Mutating a nanobody against a Cyanophyceae polynucleotide kinase

The target was polynucleotide kinase from Cyanophyceae, possibly a single domain of it: MNLLIVDMDGTVREPRSDNKFIQRPSDQKLILGAESAIAYFADLGWKIVGVTNQAGVEAGKKSLTSCIKEQQFTMTLLPEIEEIYFCPDFAGKRCFGVTPTASHDYSKHQLSGTFRKPNPGMLLLAMEIHNPVKVLMIGDRPEDKQAANSAKIKFQQAENWRRTYGDF

The starting nanobody, numbered sequentially along its chain: QVQLVETGGGLVQPGGSLKLSCAASGSSISSYVMGWYRQAPGKQRELVATMLNDELKYSEDSVKGRFTISRDNAKNTVYLQMNSLKPEDTAVYYCNARELGSGARRYWGQGTQVTVSS

Computed backbone of the complex, before any changes:
């Protein structure tokens, strides 16, 4: 099985509001080309998971519950995404996996301390859980590329990925 | 596999209301993210509203507050209640079902025409 690991903010989603960050779960819309790019990989039989830094939780900008709902809202827009992993702290100690109906706390995993990108912890966790033969990481920031390099997997820049596989 | 059949389209005056229905067969809609898309002449198909469950619903900004997606799992049917209709809402409306997770498939209905004209 092939695994697509996709960054969230700036890769597939952006705020509906004029703010720099999504302010509440419903404050999101898809970036042009993201839906069709995701569909392209789903049609090829790739498993698709998200990874996202969410230190806004530690910073008091959103609650943990709101962050979980935010990821579930994304899955309503992109149901092909099987699970979204997020790290809610700056030190990379905590990680949650979110499905459409539930969440799981991975914070006691031995990867604790490495979950926040540019460290590869969330990517390595996803690969451990899904056991893929081929992996591609999509992201829009240097931290995404650095996490992929540290995990020794291929990386593609989000804008290029949307342009290549998206339908405009 | 799921089959989708839309009904309820028609001609309506500006400010009027319509309720679209999408009857599903072959599978339970409870296993899908259900949605409505529309395509106006000369435009690309666009998402109008989608829902995973009663707590996780999305509506496009242009229809927010006017259109409401809902479902009735016992009737295996999804609805789009359209209020305060505008000429800009004129389009073919398509029901859509999307599987969750890996290998997800998308299923489309045939579409139903909605025309808003004075």
């Amino acid at each position: 099985m092939n695994l697509l690991i996709v960054d969230m903010d700036g890769t597939v989603r952006e705020p509906r509001s004029d703010n720099k960050f999504i302010q509440r779960p419903s404050d999101q819309k898809l970036i042009l080309g993201a839906e069709s790019a995701i569909a392209y990989f789903a049609d090829l039989g790739w498993k698709i998971v998200g990874v996202t830094n969410q230190a806004g939780v530690e910073a008091g900008k959103k609650s943990l519950t709101s962050c979980i709902k935010e990821q579930q809202f994304t899955m309503t827009l992109l149901p092909e995404i099987e699970e979204i992993y997020f790290c809610p702290d700056f030190a990379g100690k905590r990680c949650f996996g979110v499905t459409p109906t539930a969440s799981h706390d991975y914070s006691k995993h031995q990867l604790s301390g490495t979950f926040r990108k540019p460290n590869p912890g969330m990517l390595l966790l996803a690969m451990e859980i899904h056991n893929p033969v081929k992996v591609l990481m999509i992201g829009d920031r240097p931290e995404d590329k650095q996490a992929a390099n540290s995990a020794k997997i291929k990386f593609q820049q989000a804008e290029n990925w949307r342009r290549t596989y998206g339908d405009f | 596999q799921v089959q989708l059949v839309e009904t309820g389209g028609g001609l309506v005056q500006p400010g009027g209301s319509l309720k679209l229905s999408c009857a599903a067969s072959g599978s339970s809609i409870s296993s899908y993210v259900m949605g409505w898309y529309r395509q106006a002449p000369g435009k690309q198909r666009e998402l109008v509203a989608t829902m995973l469950n009663d707590e996780l619903k999305y509506s496009e900004d242009s229809v927010k507050g006017r259109f409401t997606i809902s479902r009735d799992n016992a009737k295996n049917t999804v609805y789009l209640q359209m209020n305060s209709l505008k000429p800009e809402d004129t389009a073919v409306y398509y029901c859509n079902a999307r599987e969750l997770g890996s290998g997800a498939r998308r299923y489309w209905g045939q579409g139903t025409q909605v025309t808003v004209s004075s």

Every structure and every effect on binding described here was computed, and none was measured.

The first candidate carried Y58N in CDR2 of the starting nanobody, which served as the initial template. Tyr58 had packed against the target's Arg16, Phe73 and Leu77. The mutant was expected to be a much weaker binder, and it could not be placed reliably on the target. A small polar amide probably could not cover the largely hydrophobic patch under the ring.

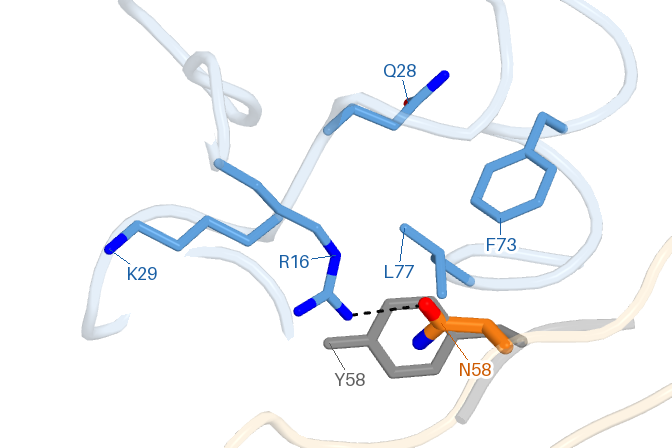
Y58N beside target Arg16, Phe73 and Leu77, with the old side chain gray, the new one orange and the target's residues blue. Dashes in these pictures mark polar contacts in a single prediction; the discussion ignores those that don't recur across predictions.

The second candidate combined S59T in CDR2 with G101V in CDR3. Both original residues made hydrogen bonds through their backbones, Ser59 to the target's Arg16 and Gly101 to the backbone of its Pro79. A much weaker binder was expected, with no dependable binding position. Either branched side chain might have disturbed a close backbone approach, but their effects could not be separated.

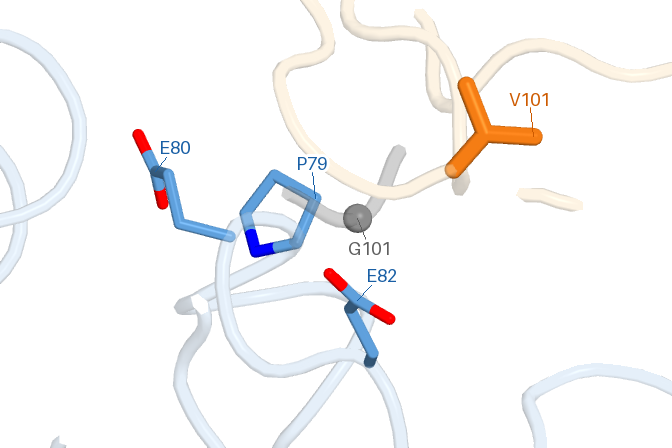
G101V near target Pro79, Glu80 and Glu82.

Next came D54E and L56F, both in CDR2. Asp54 had no consistent partner, while Leu56 lay against Gln72 and Phe73 on a target helix. This candidate was expected to be a much stronger binder and became the template. Glu54 still made no lasting contact, but Phe56 kept the old partners and added the target's Lys69 and Thr76, while the nanobody's Leu52 lost touch with target Pro100. The broader ring plausibly covered more of the helix, although this pair alone could not establish which mutation mattered.

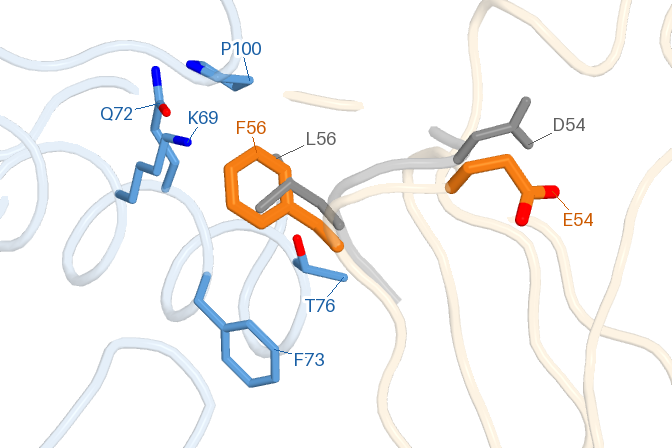
L56F and D54E with target Lys69, Gln72, Phe73, Thr76 and Pro100.

Y58W was then paired with S102A. Tyr58 had rested on the target's Arg16, Phe73 and Leu77, and Ser102 in CDR3 on its Lys47. The result was expected to be a weaker binder than the template. Trp58 kept Phe73 and Leu77 and hydrogen-bonded to the backbone of target Gln28, but gave up Arg16. Ala102 stayed on Lys47 and gained a backbone hydrogen bond to target Glu82, while the nanobody's Leu52 came off target Thr76. The larger ring may have shifted CDR2, though the alanine could also have contributed.

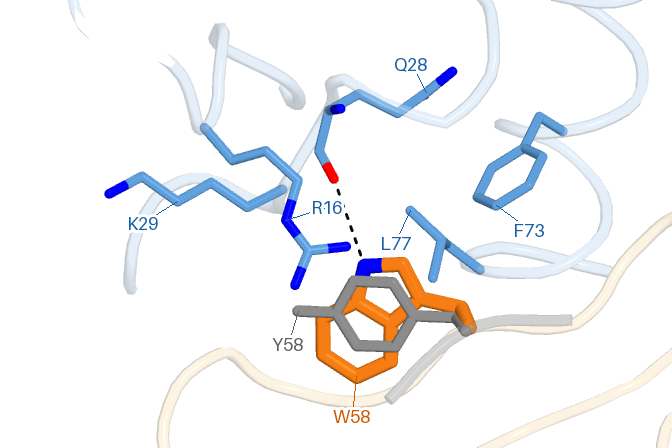
Y58W among target Arg16, Gln28, Lys29, Phe73 and Leu77.

R98L replaced a CDR3 arginine that formed a salt bridge with the target's Glu35, hydrogen-bonded to the backbone of its Leu77 and packed on its Pro79. This was expected to give a much weaker binder, and no trustworthy complex emerged. Leucine offers hydrophobic surface but no charge or side-chain hydrogen bonds, so the missing polar interactions were the likely cause.

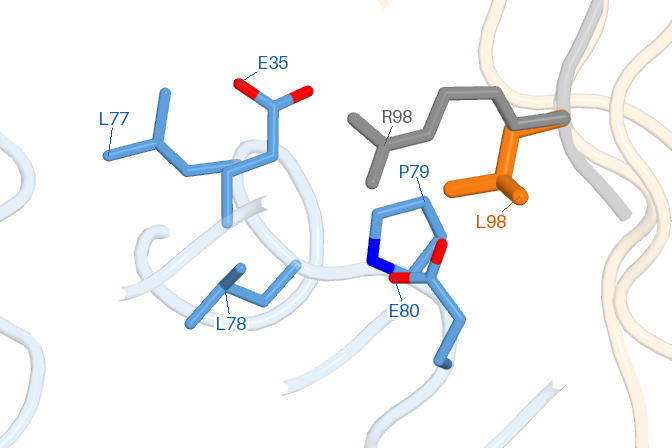
R98L, laid onto the earlier design's pose, near target Glu35, Leu77 and Pro79.

F56L restored the original leucine while keeping Glu54. The phenylalanine had spanned the target's Lys69, Gln72, Phe73 and Thr76. The reversion was expected to be a much weaker binder. Leu56 reached only Gln72, and the nanobody's Leu52 lost Thr76. Because this mutation isolated position 56, it pointed to the aromatic ring as the main source of the earlier predicted gain.

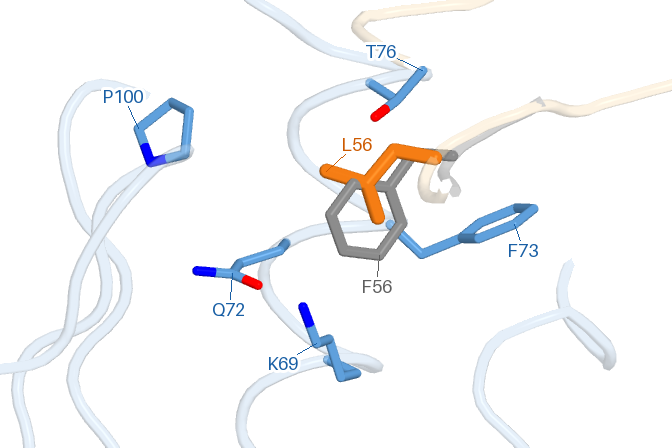
F56L beside target Lys69, Gln72, Phe73 and Thr76.

F56T put threonine in place of the same ring, which lay along the target helix from Lys69 to Thr76. It too was expected to be a much weaker binder, and its position on the target was uncertain. Being shorter and more polar than leucine, threonine presumably left that surface uncovered.

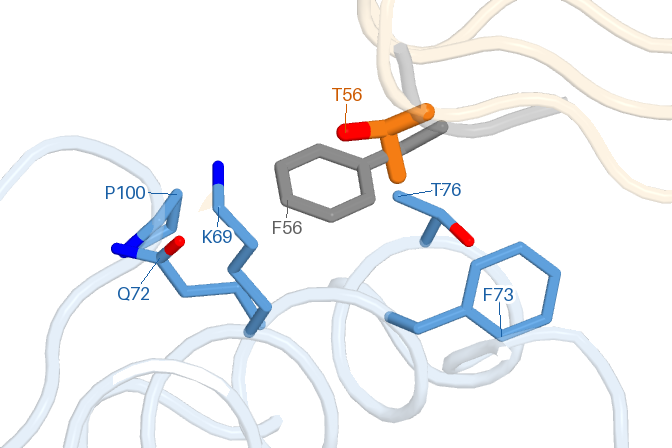
F56T with target Lys69, Gln72, Phe73 and Thr76.

Another candidate joined F56S to S102R, changing both the ring on that helix and the serine against target Lys47. The expectation was a much weaker binder, without a reliable pose. Losing the ring could have been enough, given the single mutations at 56. An arginine beside Lys47 might also have been repelled, but this pair could not show that.

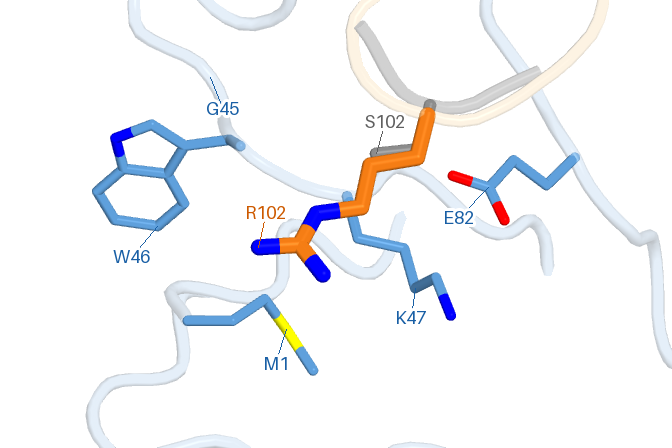
S102R near target Met1, Trp46, Lys47 and Glu82.

G101L changed only the glycine whose backbone bonded to that of target Pro79. This candidate was expected to be a much weaker binder and found no convincing placement. Glycine allows tight approaches and unusual backbone angles, and either might have been needed here. That reading also fitted the earlier candidate containing Val101.

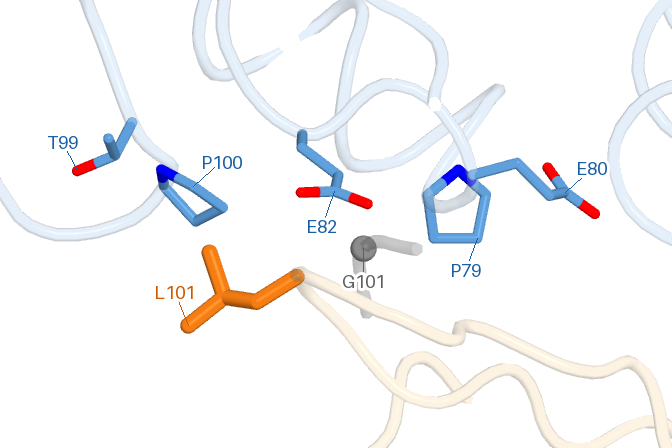
G101L near target Pro79, Glu80, Glu82 and Pro100.

R98K and S102L were tried together. Arg98 had engaged the target's Glu35, Leu77 and Pro79, and Ser102 its Lys47. Together they were expected to make a much weaker binder. Lys98 retained the packing on Pro79 but neither the salt bridge nor the hydrogen bond. Leu102 still touched Lys47, and the nanobody's Phe56 lost target Lys69. Taken with R98L, this suggested that the site needed arginine's reach and forked hydrogen-bonding group as well as its charge, although Leu102 may have shared the blame.

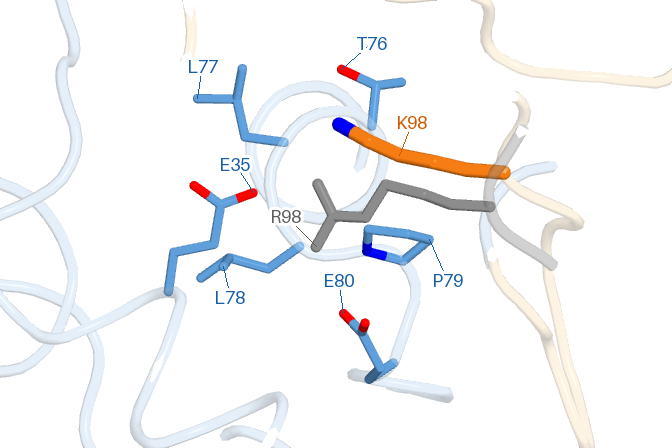
R98K beside target Glu35, Leu77, Pro79 and Glu80.

The following candidate carried E99D and S102I in CDR3. Glu99 had only grazed the target's Pro79, and Ser102 sat against its Lys47. It was expected to be a much weaker binder, and the modelled complex was unreliable. The old contacts did not explain so large a drop, and neither mutation could be singled out.

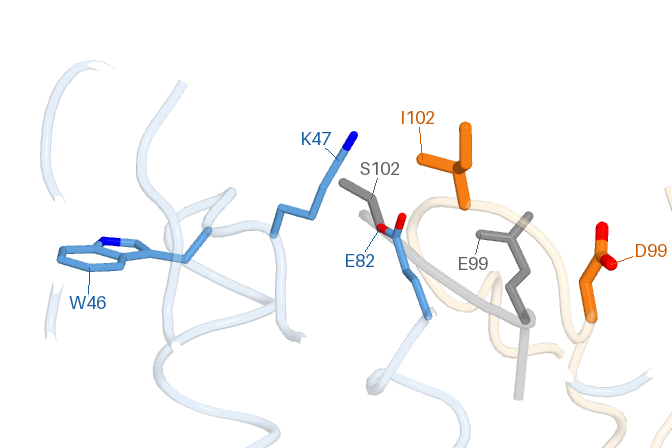
S102I and E99D with target Trp46, Lys47 and Glu82.

E99G removed the side chain of that same glutamate, with its marginal contact to target Pro79. The mutant was expected to be a stronger binder and became the template. Gly99 likewise only brushed Pro79, so its own contacts offered no explanation. Glycine may have let CDR3 settle more comfortably, or removing a negative charge may have helped on a target face bearing several acidic residues.

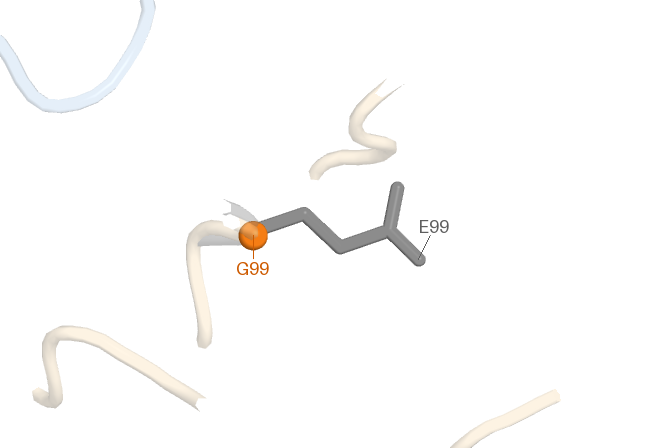
E99G, with no target residue close enough to be drawn.

S102Y came next. In the current template, Ser102 packed on the target's Lys47 and hydrogen-bonded to its Glu82. With tyrosine there, a stronger binder was expected, and this candidate took over as the template. Tyr102 kept Lys47, bonded to Glu82 through its backbone and extended onto the target's Met1 and Trp46. The ring probably covered surface that serine could not reach. The earlier substitutions at 102 had all come with other mutations, so they did not establish whether an aromatic was essential.

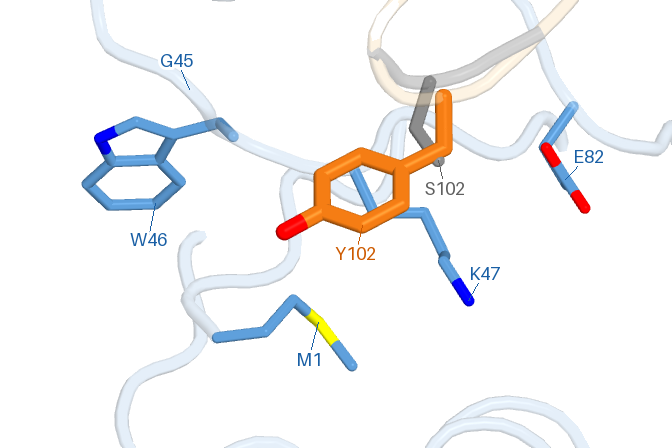
S102Y against target Met1, Trp46, Lys47 and Glu82.

M51Y altered a CDR2 methionine that made only glancing contact with target Thr76. It was expected to be a much weaker binder. Tyr51 had no consistent target partner, and in CDR3, Leu100 lost its packing on target Pro100 while Tyr102 lost its bond to Glu82. This position usually faces into a nanobody's core, so the bulky ring may have distorted the binding surface from beneath.

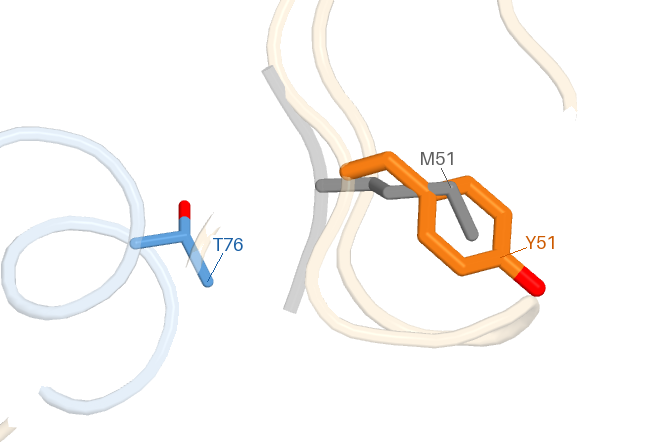
M51Y near target Thr76.

T50G removed a CDR2 side chain that lightly touched the target's Thr76 and Leu77. Here the expected result was a much weaker binder. Gly50 made no lasting contact, the nanobody's Leu100 left target Pro100, and its Arg106 switched salt bridges from target Asp43 to Glu35. The threonine may have supported the strand leading into the CDR2 loop, with its loss letting the interface shift.

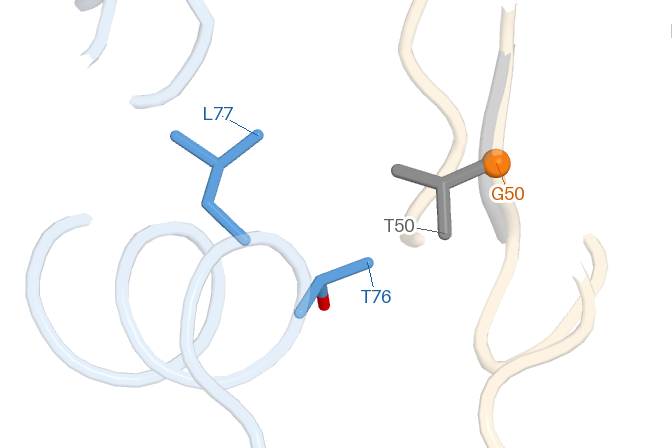
T50G near target Thr76 and Leu77.

L52I exchanged the CDR2 leucine on target Thr76 for its isomer. This candidate was expected to be a much weaker binder. Ile52 still packed on Thr76, but the nanobody's Phe56 no longer did, and Tyr102 lost its backbone bond to target Glu82. Branching closer to the backbone probably nudged the neighbouring residues out of position.

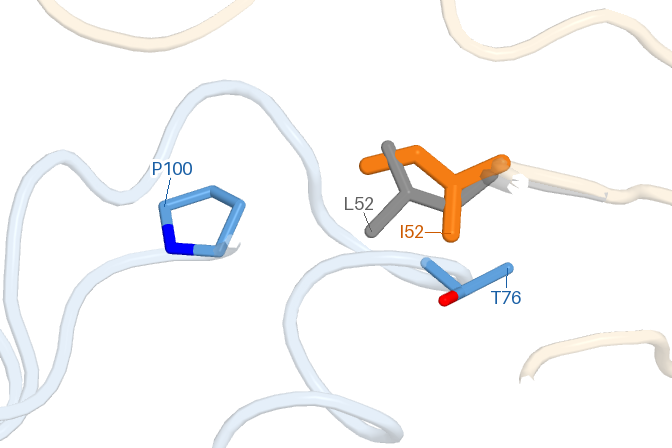
L52I with target Thr76 and Pro100.

The best design overall was the template carrying D54E, L56F, E99G and S102Y. It had a confidently modelled interface and was expected to be a much stronger binder than the starting nanobody.

Its sequence was: QVQLVETGGGLVQPGGSLKLSCAASGSSISSYVMGWYRQAPGKQRELVATMLNEEFKYSEDSVKGRFTISRDNAKNTVYLQMNSLKPEDTAVYYCNARGLGYGARRYWGQGTQVTVSS

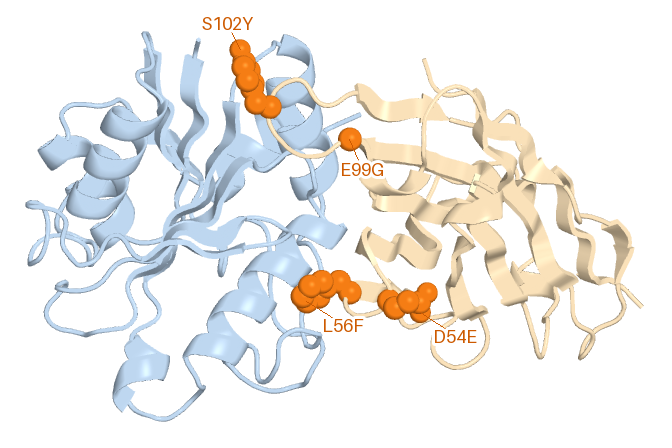
The whole final complex, with the target pale blue, the nanobody pale orange and the side chains that differ from the start as orange spheres.

For this target, the predictions favored aromatic coverage on both sides of a polar anchor. On one side, the nanobody's Phe56 covered the target helix from Lys69 to Thr76, and Tyr58 lay on Arg16, Phe73 and Leu77. On the other, Tyr102 reached the target's Met1, Trp46 and Lys47. Between them, Arg98 tied together target Glu35 and the Leu77 backbone, with Gly101 bonded to Pro79 and glycine also preferred at 99. Salt bridges from the nanobody's Glu55, Asp61 and Arg106 to target Lys69, Arg16 and Asp43, respectively, completed the modelled interface but were never tested by mutation.

The predictions argued against smaller side chains at 56 or 58, replacing Arg98 and adding bulk at 101. They also favored keeping Thr50, Met51 and Leu52, where the substitutions tried coincided with lost contacts elsewhere, even though these residues touched little of the target themselves.